Side-chain swaps in a nanobody against an RNA-binding protein

The target is an RNA-binding protein, or possibly one domain of it: MATLTLPLKSEYFEAIKQGEKREEFRLVTPYWRKRLEGRCYDSIELTCGYPKRDDLSRRLKRPWKGYRITTLTHPHFGDEPVQVYAINVEQ

The starting nanobody, numbered sequentially rather than by an antibody scheme: QVQLQESGGGLVQAGGSLRLSCAASGNLSSILLVGWYRQAPGKERELVASISNRGSTYYADSVKGRFTISRDNAKNTVYLQMNSLKPEDTAVYYCAAVLPEDFTLSLNGRVYFPYWGQGTQVTVSS

The two are predicted to dock like this:
């Protein structure tokens, strides 16, 4: 079975590690559709940047709990709705 | 990967105008968002304006009505026209970009910009 690996900026990684950030967002694009839809993952691994394989302090492995597709608005996009994957990153 | 190069900064008197340019490597239409940030000495970097690949624009309240962001896809360049400049606009101005596959949001709902230029100084004298 497979692991989804998501490299993150340190601020985002730390917020997830502390339980403050429960979802990680990605835009609905052909790239993310291919990685998420119709895939069977056992786990998700969040990394702080691109650590060496044995640097466990910068890696956080959790059960795969799936994602939801939702629509949001954002000032950068005016009134245009933006479709995103909201990936569950809870422990 | 995106390389960004700012130009057009300089010294200008209050009430004057400057136009900043941000030249992007590759195809500008493939970039989801281009933003202009500024950082005054001793202050945090702040978003000034942004433009999406579909043409939606955003402006900080402090510059709304005075600054205009635009893009020229043929020249792979984003512009920031700055009019009615004030001494408070003195800062290093940075161009930043987000690709569609890199899009994510902070805990507070802010868009993360992973690609940055080196900055151009704007100094507004009284």
């Amino acid at each position: 079975m497979a692991t989804l690996t998501l490299p993150l900026k340190s601020e985002y990684f730390e917020a997830i590690k502390q339980g403050e950030k429960r979802e990680e967002f990605r835009l609905v694009t052909p790239y993310w559709r291919k990685r998420l839809e119709g895939r069977c993952y056992d786990s998700i691994e969040l990394t702080c940047g691109y650590p060496k394989r044995d640097d466990l302090s910068r890696r956080l492995k959790r059960p795969w709990k799936g994602y939801r597709i939702t629509t949001l608005t954002h000032p950068h996009f005016g009134d245009e709705p933006v479709q995103v994957y909201a990936i569950n990153v809870e422990q | 990967q995106v390389q960004l190069q700012e130009s057009g900064g300089g010294l200008v008197q209050a009430g004057g105008s400057l136009r900043l340019s941000c030249a992007a490597s590759g195809n500008l239409s493939s970039i989801l968002l281009v933003g202009w940030y500024r950082q005054a000495p001793g202050k945090e970097r702040e978003l000034v304006a942004s433009i999406s690949n579909r043409g939606s624009t955003y402006y900080a309240d402090s510059v709304k009505g005075r600054f205009t962001i635009s893009r020229d896809n043929a020249k792979n360049t984003v512009y920031l026209q700055m009019n009615s400049l004030k001494p408070e606009d003195t800062a290093v101005y940075y161009c930043a970009a987000v690709l569609p596959e890199d899009f994510t949001l902070s805990l507070n709902g802010r868009v993360y910009f992973p690609y940055w230029g080196q900055g151009t100084q704007v100094t507004v004298s009284s």

All structures and changes in binding described here are computed predictions, not measurements.

The first candidate swaps the nanobody's leucine 105 to valine, in CDR3. Taken alone, this variant may well bind less tightly than its parent, the starting design. Like leucine, valine rests on target Phe25 and hydrogen-bonds through its backbone to target Lys21, but the neighbouring binder Thr104 loses a hydrogen bond to target Arg26. A side chain that branches next to the backbone may fit this spot less well, and Leu105 stays.

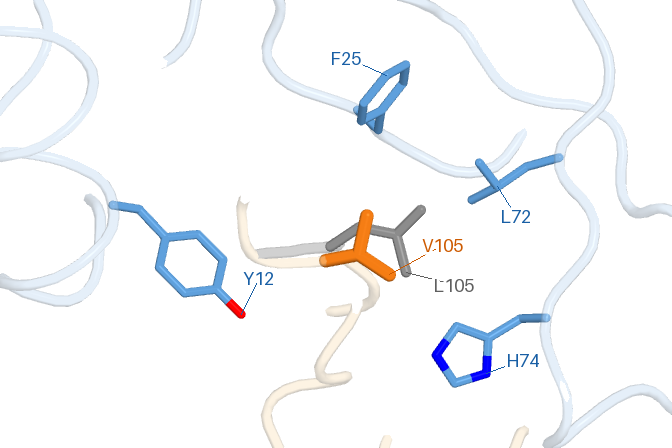
Leucine 105 to valine, with the old side chain gray, the new one orange, and target Tyr12, Phe25, Leu72 and His74 blue. Dashes in these pictures mark polar contacts in a single prediction; only those that persist from model to model count as bonds in the text.

With leucine 33 to lysine in CDR1 and threonine 104 to isoleucine in CDR3 applied together, binding is presumably much reduced. The candidate cannot be placed reliably on the target. In the parent, Leu33 lies against target His76 and Phe77, while Thr104 touches target Tyr12 and hydrogen-bonds to Glu24, Arg26 and the Phe25 backbone. Lysine brings charge to an aromatic patch and isoleucine removes a hydroxyl, so either could be responsible.

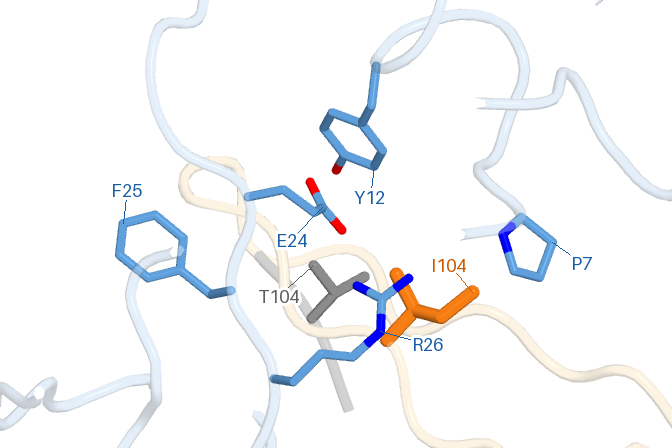
Threonine 104 to isoleucine, among target Pro7, Tyr12, Glu24, Phe25 and Arg26.

Within the binder, changing leucine 33 to glutamate and CDR2 arginine 54 to lysine sharply decreases predicted affinity. No dependable complex emerges. Glutamate puts a charge where leucine meets the rings of target His76 and Phe77. Lysine stays positive, but may not reproduce arginine's packing and salt bridge with target Glu80. Charge of either sign looks unwelcome at position 33, though neither is tested alone.

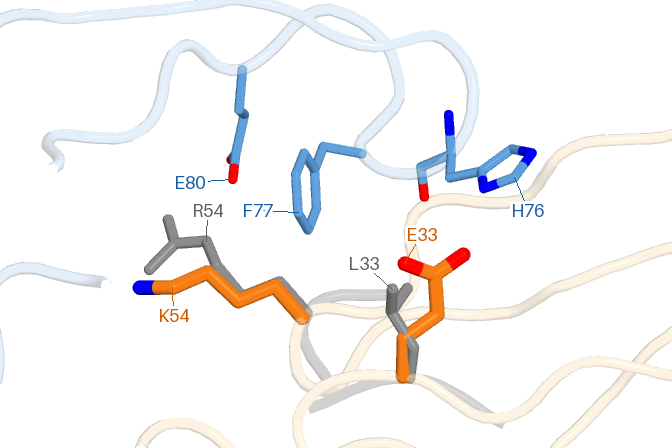
Leucine 33 to glutamate and arginine 54 to lysine, with target His76, Phe77 and Glu80.

The next candidate combines asparagine 108 to serine with phenylalanine 113 to methionine, both in CDR3. Its affinity is estimated to be higher than the parent's. Position 108 has no lasting contact before or after, and Met113 gives up phenylalanine's contact with target His76. Elsewhere, binder Arg110 gains a salt bridge to target Glu11, while hydrogen bonds from binder Thr104 to target Arg26 and from the binder Ser106 backbone to target Tyr12 disappear. The loop may settle differently, but neither swap can be credited separately. This candidate becomes the parent.

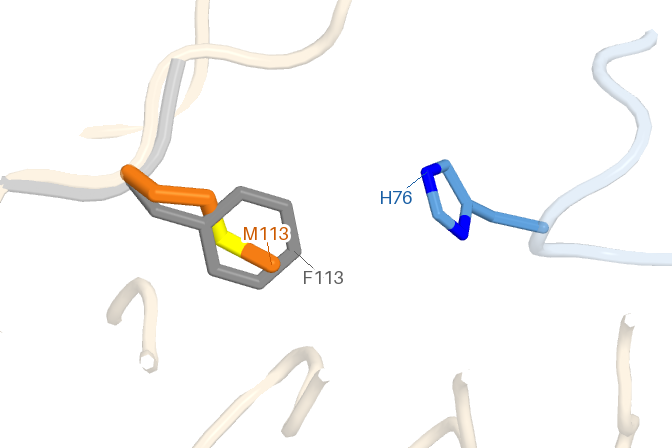
Phenylalanine 113 to methionine, beside target His76.

Following a swap of leucine 32 to valine in CDR1, the target is expected to be bound far less well than by the new parent. Valine still touches target Leu27 and Phe77. Binder Ser50 gains packing against target His76 and binder Ser56 a hydrogen bond to target Glu80, but the salt bridge to target Glu11 is lost. The shorter side chain probably fills this hydrophobic patch less completely, and Leu32 is kept.

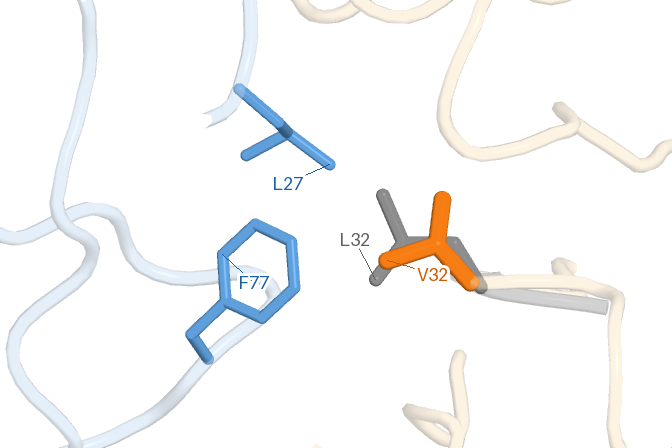
Leucine 32 to valine, against target Leu27 and Phe77.

When introduced together, serine 50 to tyrosine in CDR2 and glutamate 101 to lysine in CDR3 severely impair modelled binding. How this candidate would sit is uncertain. The parent's Ser50 hydrogen-bonds to target His76, where a tyrosine ring may be too bulky. Its Glu101 bonds to target Trp32 through the backbone, which lysine could also do, so that contact says little about the cost of reversing the charge.

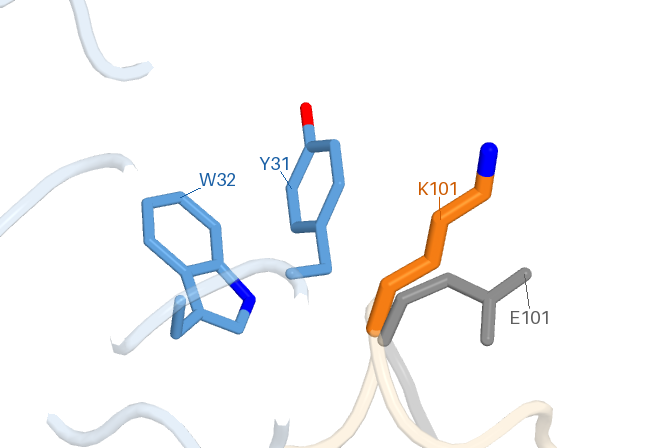
Glutamate 101 to lysine, near target Tyr31 and Trp32.

On its own, phenylalanine 103 to tryptophan in CDR3 may well leave the nanobody binding far less tightly than the parent. Tryptophan keeps the contacts with target Leu27 and Phe77 and also reaches Val84. Binder Leu107 picks up target Ala15, while binder Ser52 comes away from target Phe77. The larger ring may disturb the packing around it, so added contacts need not mean a better fit.

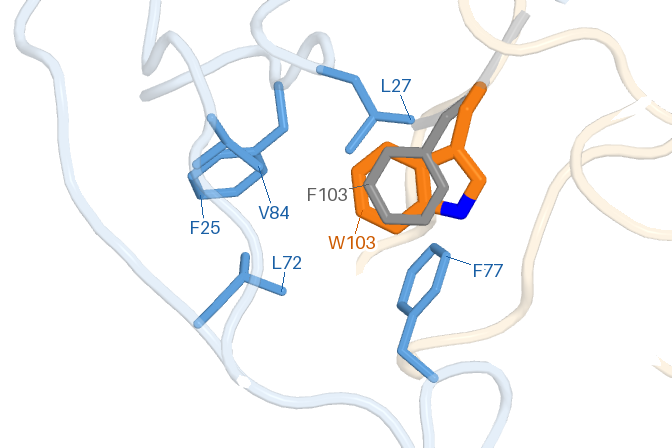
Phenylalanine 103 to tryptophan, among target Phe25, Leu27, Leu72, Phe77 and Val84.

With leucine 32 to glutamate in CDR1 and serine 52 to arginine in CDR2, binding is presumably weakened a great deal. There is no trustworthy bound arrangement to inspect. Both original residues lean on target Phe77, and the leucine also meets target Leu27. Burying charged groups against these nonpolar side chains would cost them their surrounding water, a plausible penalty for either swap.

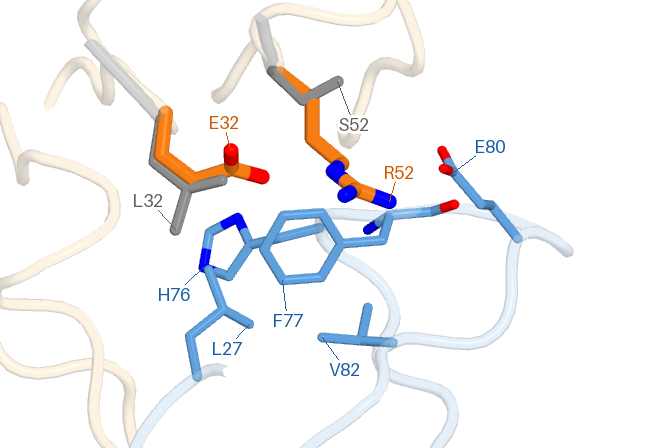
Serine 52 to arginine and leucine 32 to glutamate, laid onto the parent's pose, with target Leu27, His76, Phe77, Glu80 and Val82.

In CDR3, changing leucine 105 to isoleucine decreases the binder's computed affinity. The backbone hydrogen bond to target Lys21 survives, but the side chain now meets target Leu72 instead of Phe25. Isoleucine and valine both branch at the beta carbon and both fall short, which suggests that leucine's shape matters here as well as its hydrophobicity.

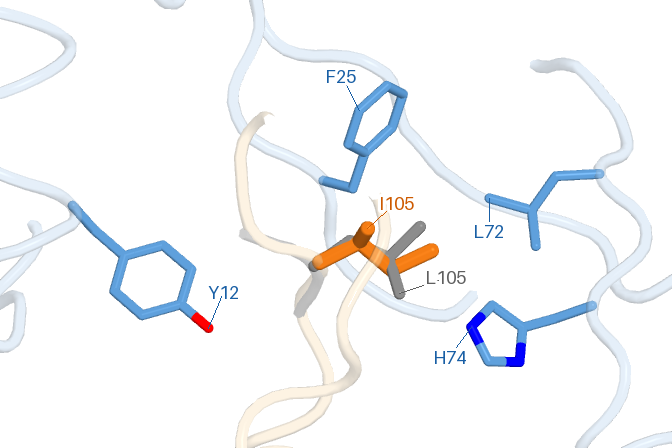
Leucine 105 to isoleucine, with target Tyr12, Phe25, Leu72 and His74.

For threonine 57 to alanine in CDR2 paired with tyrosine 112 to serine in CDR3, affinity is estimated to be far below the parent's. Position 57 does not consistently touch the target in either form. Binder Tyr112 spans target Lys9 and Tyr12, whereas serine reaches only Tyr12; binder Leu107 also gains a contact with target Ala15. Losing the broad aromatic surface is the likelier cause, although an indirect effect of the alanine cannot be excluded.

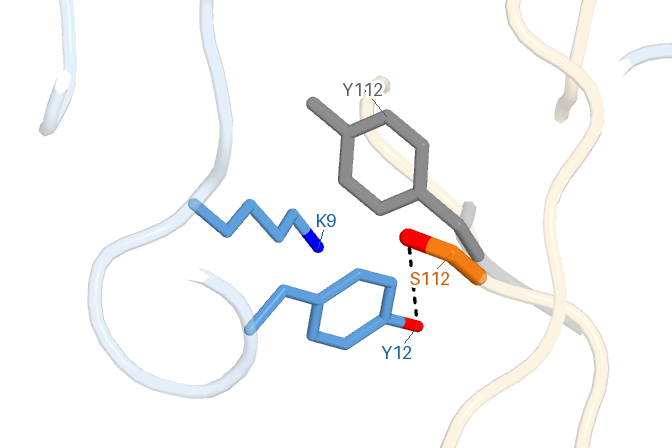
Tyrosine 112 to serine, beside target Lys9 and Tyr12.

After a swap of leucine 33 to isoleucine in CDR1, the target is predicted to be held less well than by the parent. Leu33 in this parent touches only target His76, and isoleucine adds Phe77. Binder Ser50 also gains packing against that histidine, but binder Ser52 and Arg54 lose theirs against target Phe77 and Glu80, respectively. The local gain seems to come at the expense of how CDR2 sits.

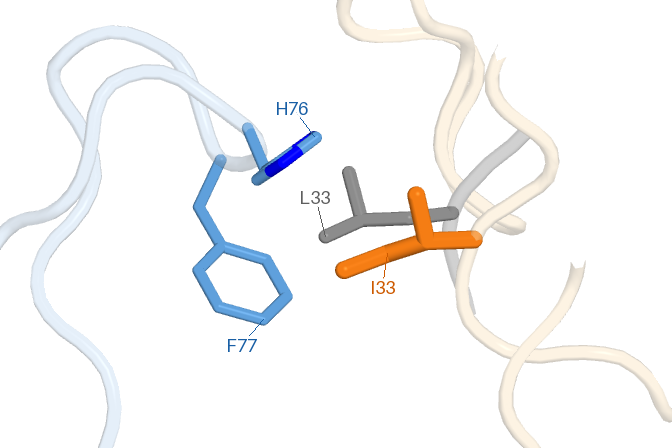
Leucine 33 to isoleucine, against target His76 and Phe77.

Introduced as a pair, tyrosine 58 to asparagine in CDR2 and tyrosine 112 to arginine in CDR3 impair predicted binding. Asn58 still touches target Pro75, and Arg112 still lies along target Lys9 and Tyr12, but now brings a positive charge close to that lysine. Binder Thr104 regains its hydrogen bond to target Arg26. Charge repulsion, the loss of a ring against the proline, or both may outweigh that gain.

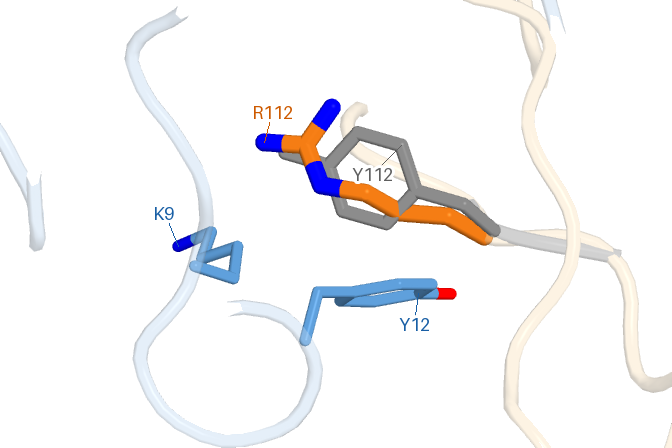
Tyrosine 112 to arginine, beside target Lys9 and Tyr12.

A candidate carrying serine 50 to arginine in CDR2 and phenylalanine 103 to leucine in CDR3 may well bind much less tightly than the parent. It finds no convincing position on the target. Arginine is long and charged for a site where a small serine bonds to target His76, and leucine offers target Leu27 and Phe77 less surface than phenylalanine does. The two effects cannot be separated.

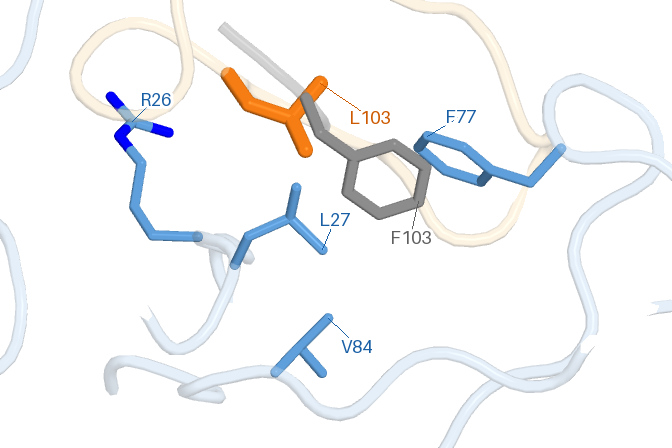
Phenylalanine 103 to leucine, with target Arg26, Leu27, Phe77 and Val84.

With proline 100 to glutamine applied in CDR3, binding is presumably reduced. Proline only grazes target Leu27 and Thr29, while glutamine settles against Leu27, so the contacts do not explain the result. Proline restricts the backbone and may help hold the loop in shape. It stays in the parent.

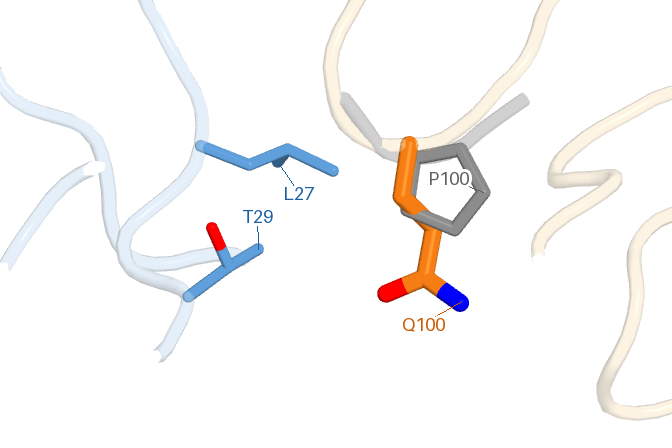
Proline 100 to glutamine, near target Leu27 and Thr29.

Within CDR2, changing asparagine 53 to serine increases the binder's predicted affinity. Neither residue makes a persistent contact with the target, but binder Phe103 now reaches target Val82 as well as Leu27 and Phe77. The benefit is probably indirect, perhaps a small adjustment in how the loops sit. This candidate becomes the parent, carrying Ser53 along with Ser108 and Met113.

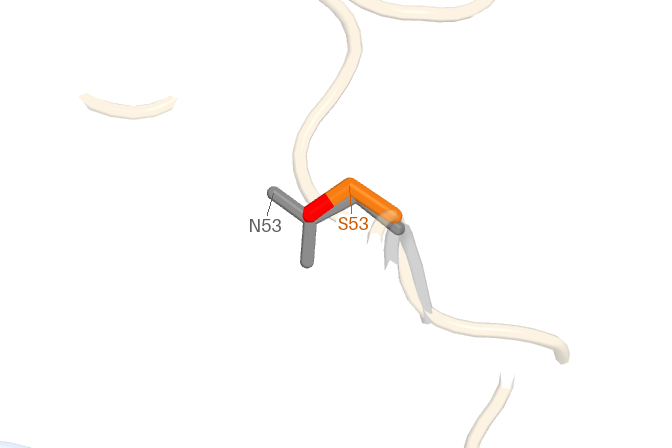
Asparagine 53 to serine, with no target residue close enough to be drawn.

For phenylalanine 103 to methionine in CDR3, affinity is estimated to be much lower than the parent's. The model gives no reliable placement. Methionine is hydrophobic, but its slim, flexible chain probably cannot replace a flat ring against target Leu27, Phe77 and Val82. Together with the tryptophan result, this points to a site suited to phenylalanine's size and shape.

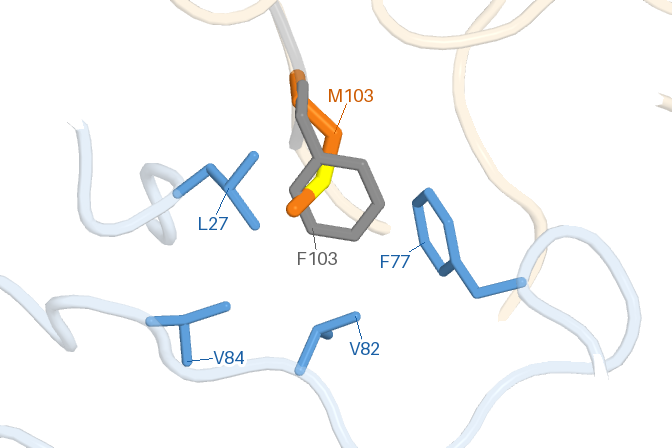
Phenylalanine 103 to methionine, among target Leu27, Phe77, Val82 and Val84.

The best design overall carries asparagine 53 to serine, asparagine 108 to serine and phenylalanine 113 to methionine. It is predicted to bind far better than the starting nanobody, and its interface is modelled with confidence.

Its sequence is: QVQLQESGGGLVQAGGSLRLSCAASGNLSSILLVGWYRQAPGKERELVASISSRGSTYYADSVKGRFTISRDNAKNTVYLQMNSLKPEDTAVYYCAAVLPEDFTLSLSGRVYMPYWGQGTQVTVSS

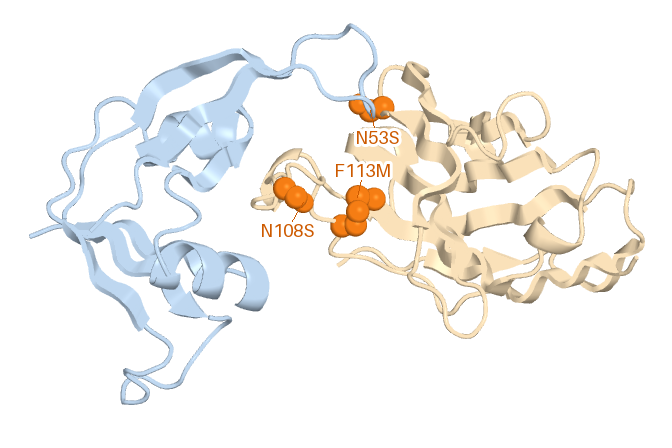
The whole final complex, with the target pale blue, the binder pale orange and the side chains that differ from the start as orange spheres.

The predictions favor a binder that covers target Leu27, His76, Phe77 and Val82 with closely fitted, uncharged side chains: phenylalanine at 103, leucines at 32 and 33, and probably small serines at 50 and 52. Further along CDR3, they favor Leu105 against target Phe25 and, judging from paired swaps, a hydrogen-bonding Thr104 at target Glu24 and an aromatic Tyr112 across target Lys9 and Tyr12. The best design also keeps the salt bridge from Arg54 to target Glu80, Tyr58 on target Pro75, and backbone hydrogen bonds from positions 101, 105 and 109 to target Trp32, Lys21 and His74, respectively.

They disfavor beta-branched replacements for the leucines at 32, 33 and 105, a larger or nonaromatic residue at 103, and glutamine in place of Pro100. Paired swaps also argue against charge on the hydrophobic patch, bulk at position 50 and a positive residue beside target Lys9. The predicted gains come from leaving the central side chains alone and making modest swaps at positions that end up without a steady target contact.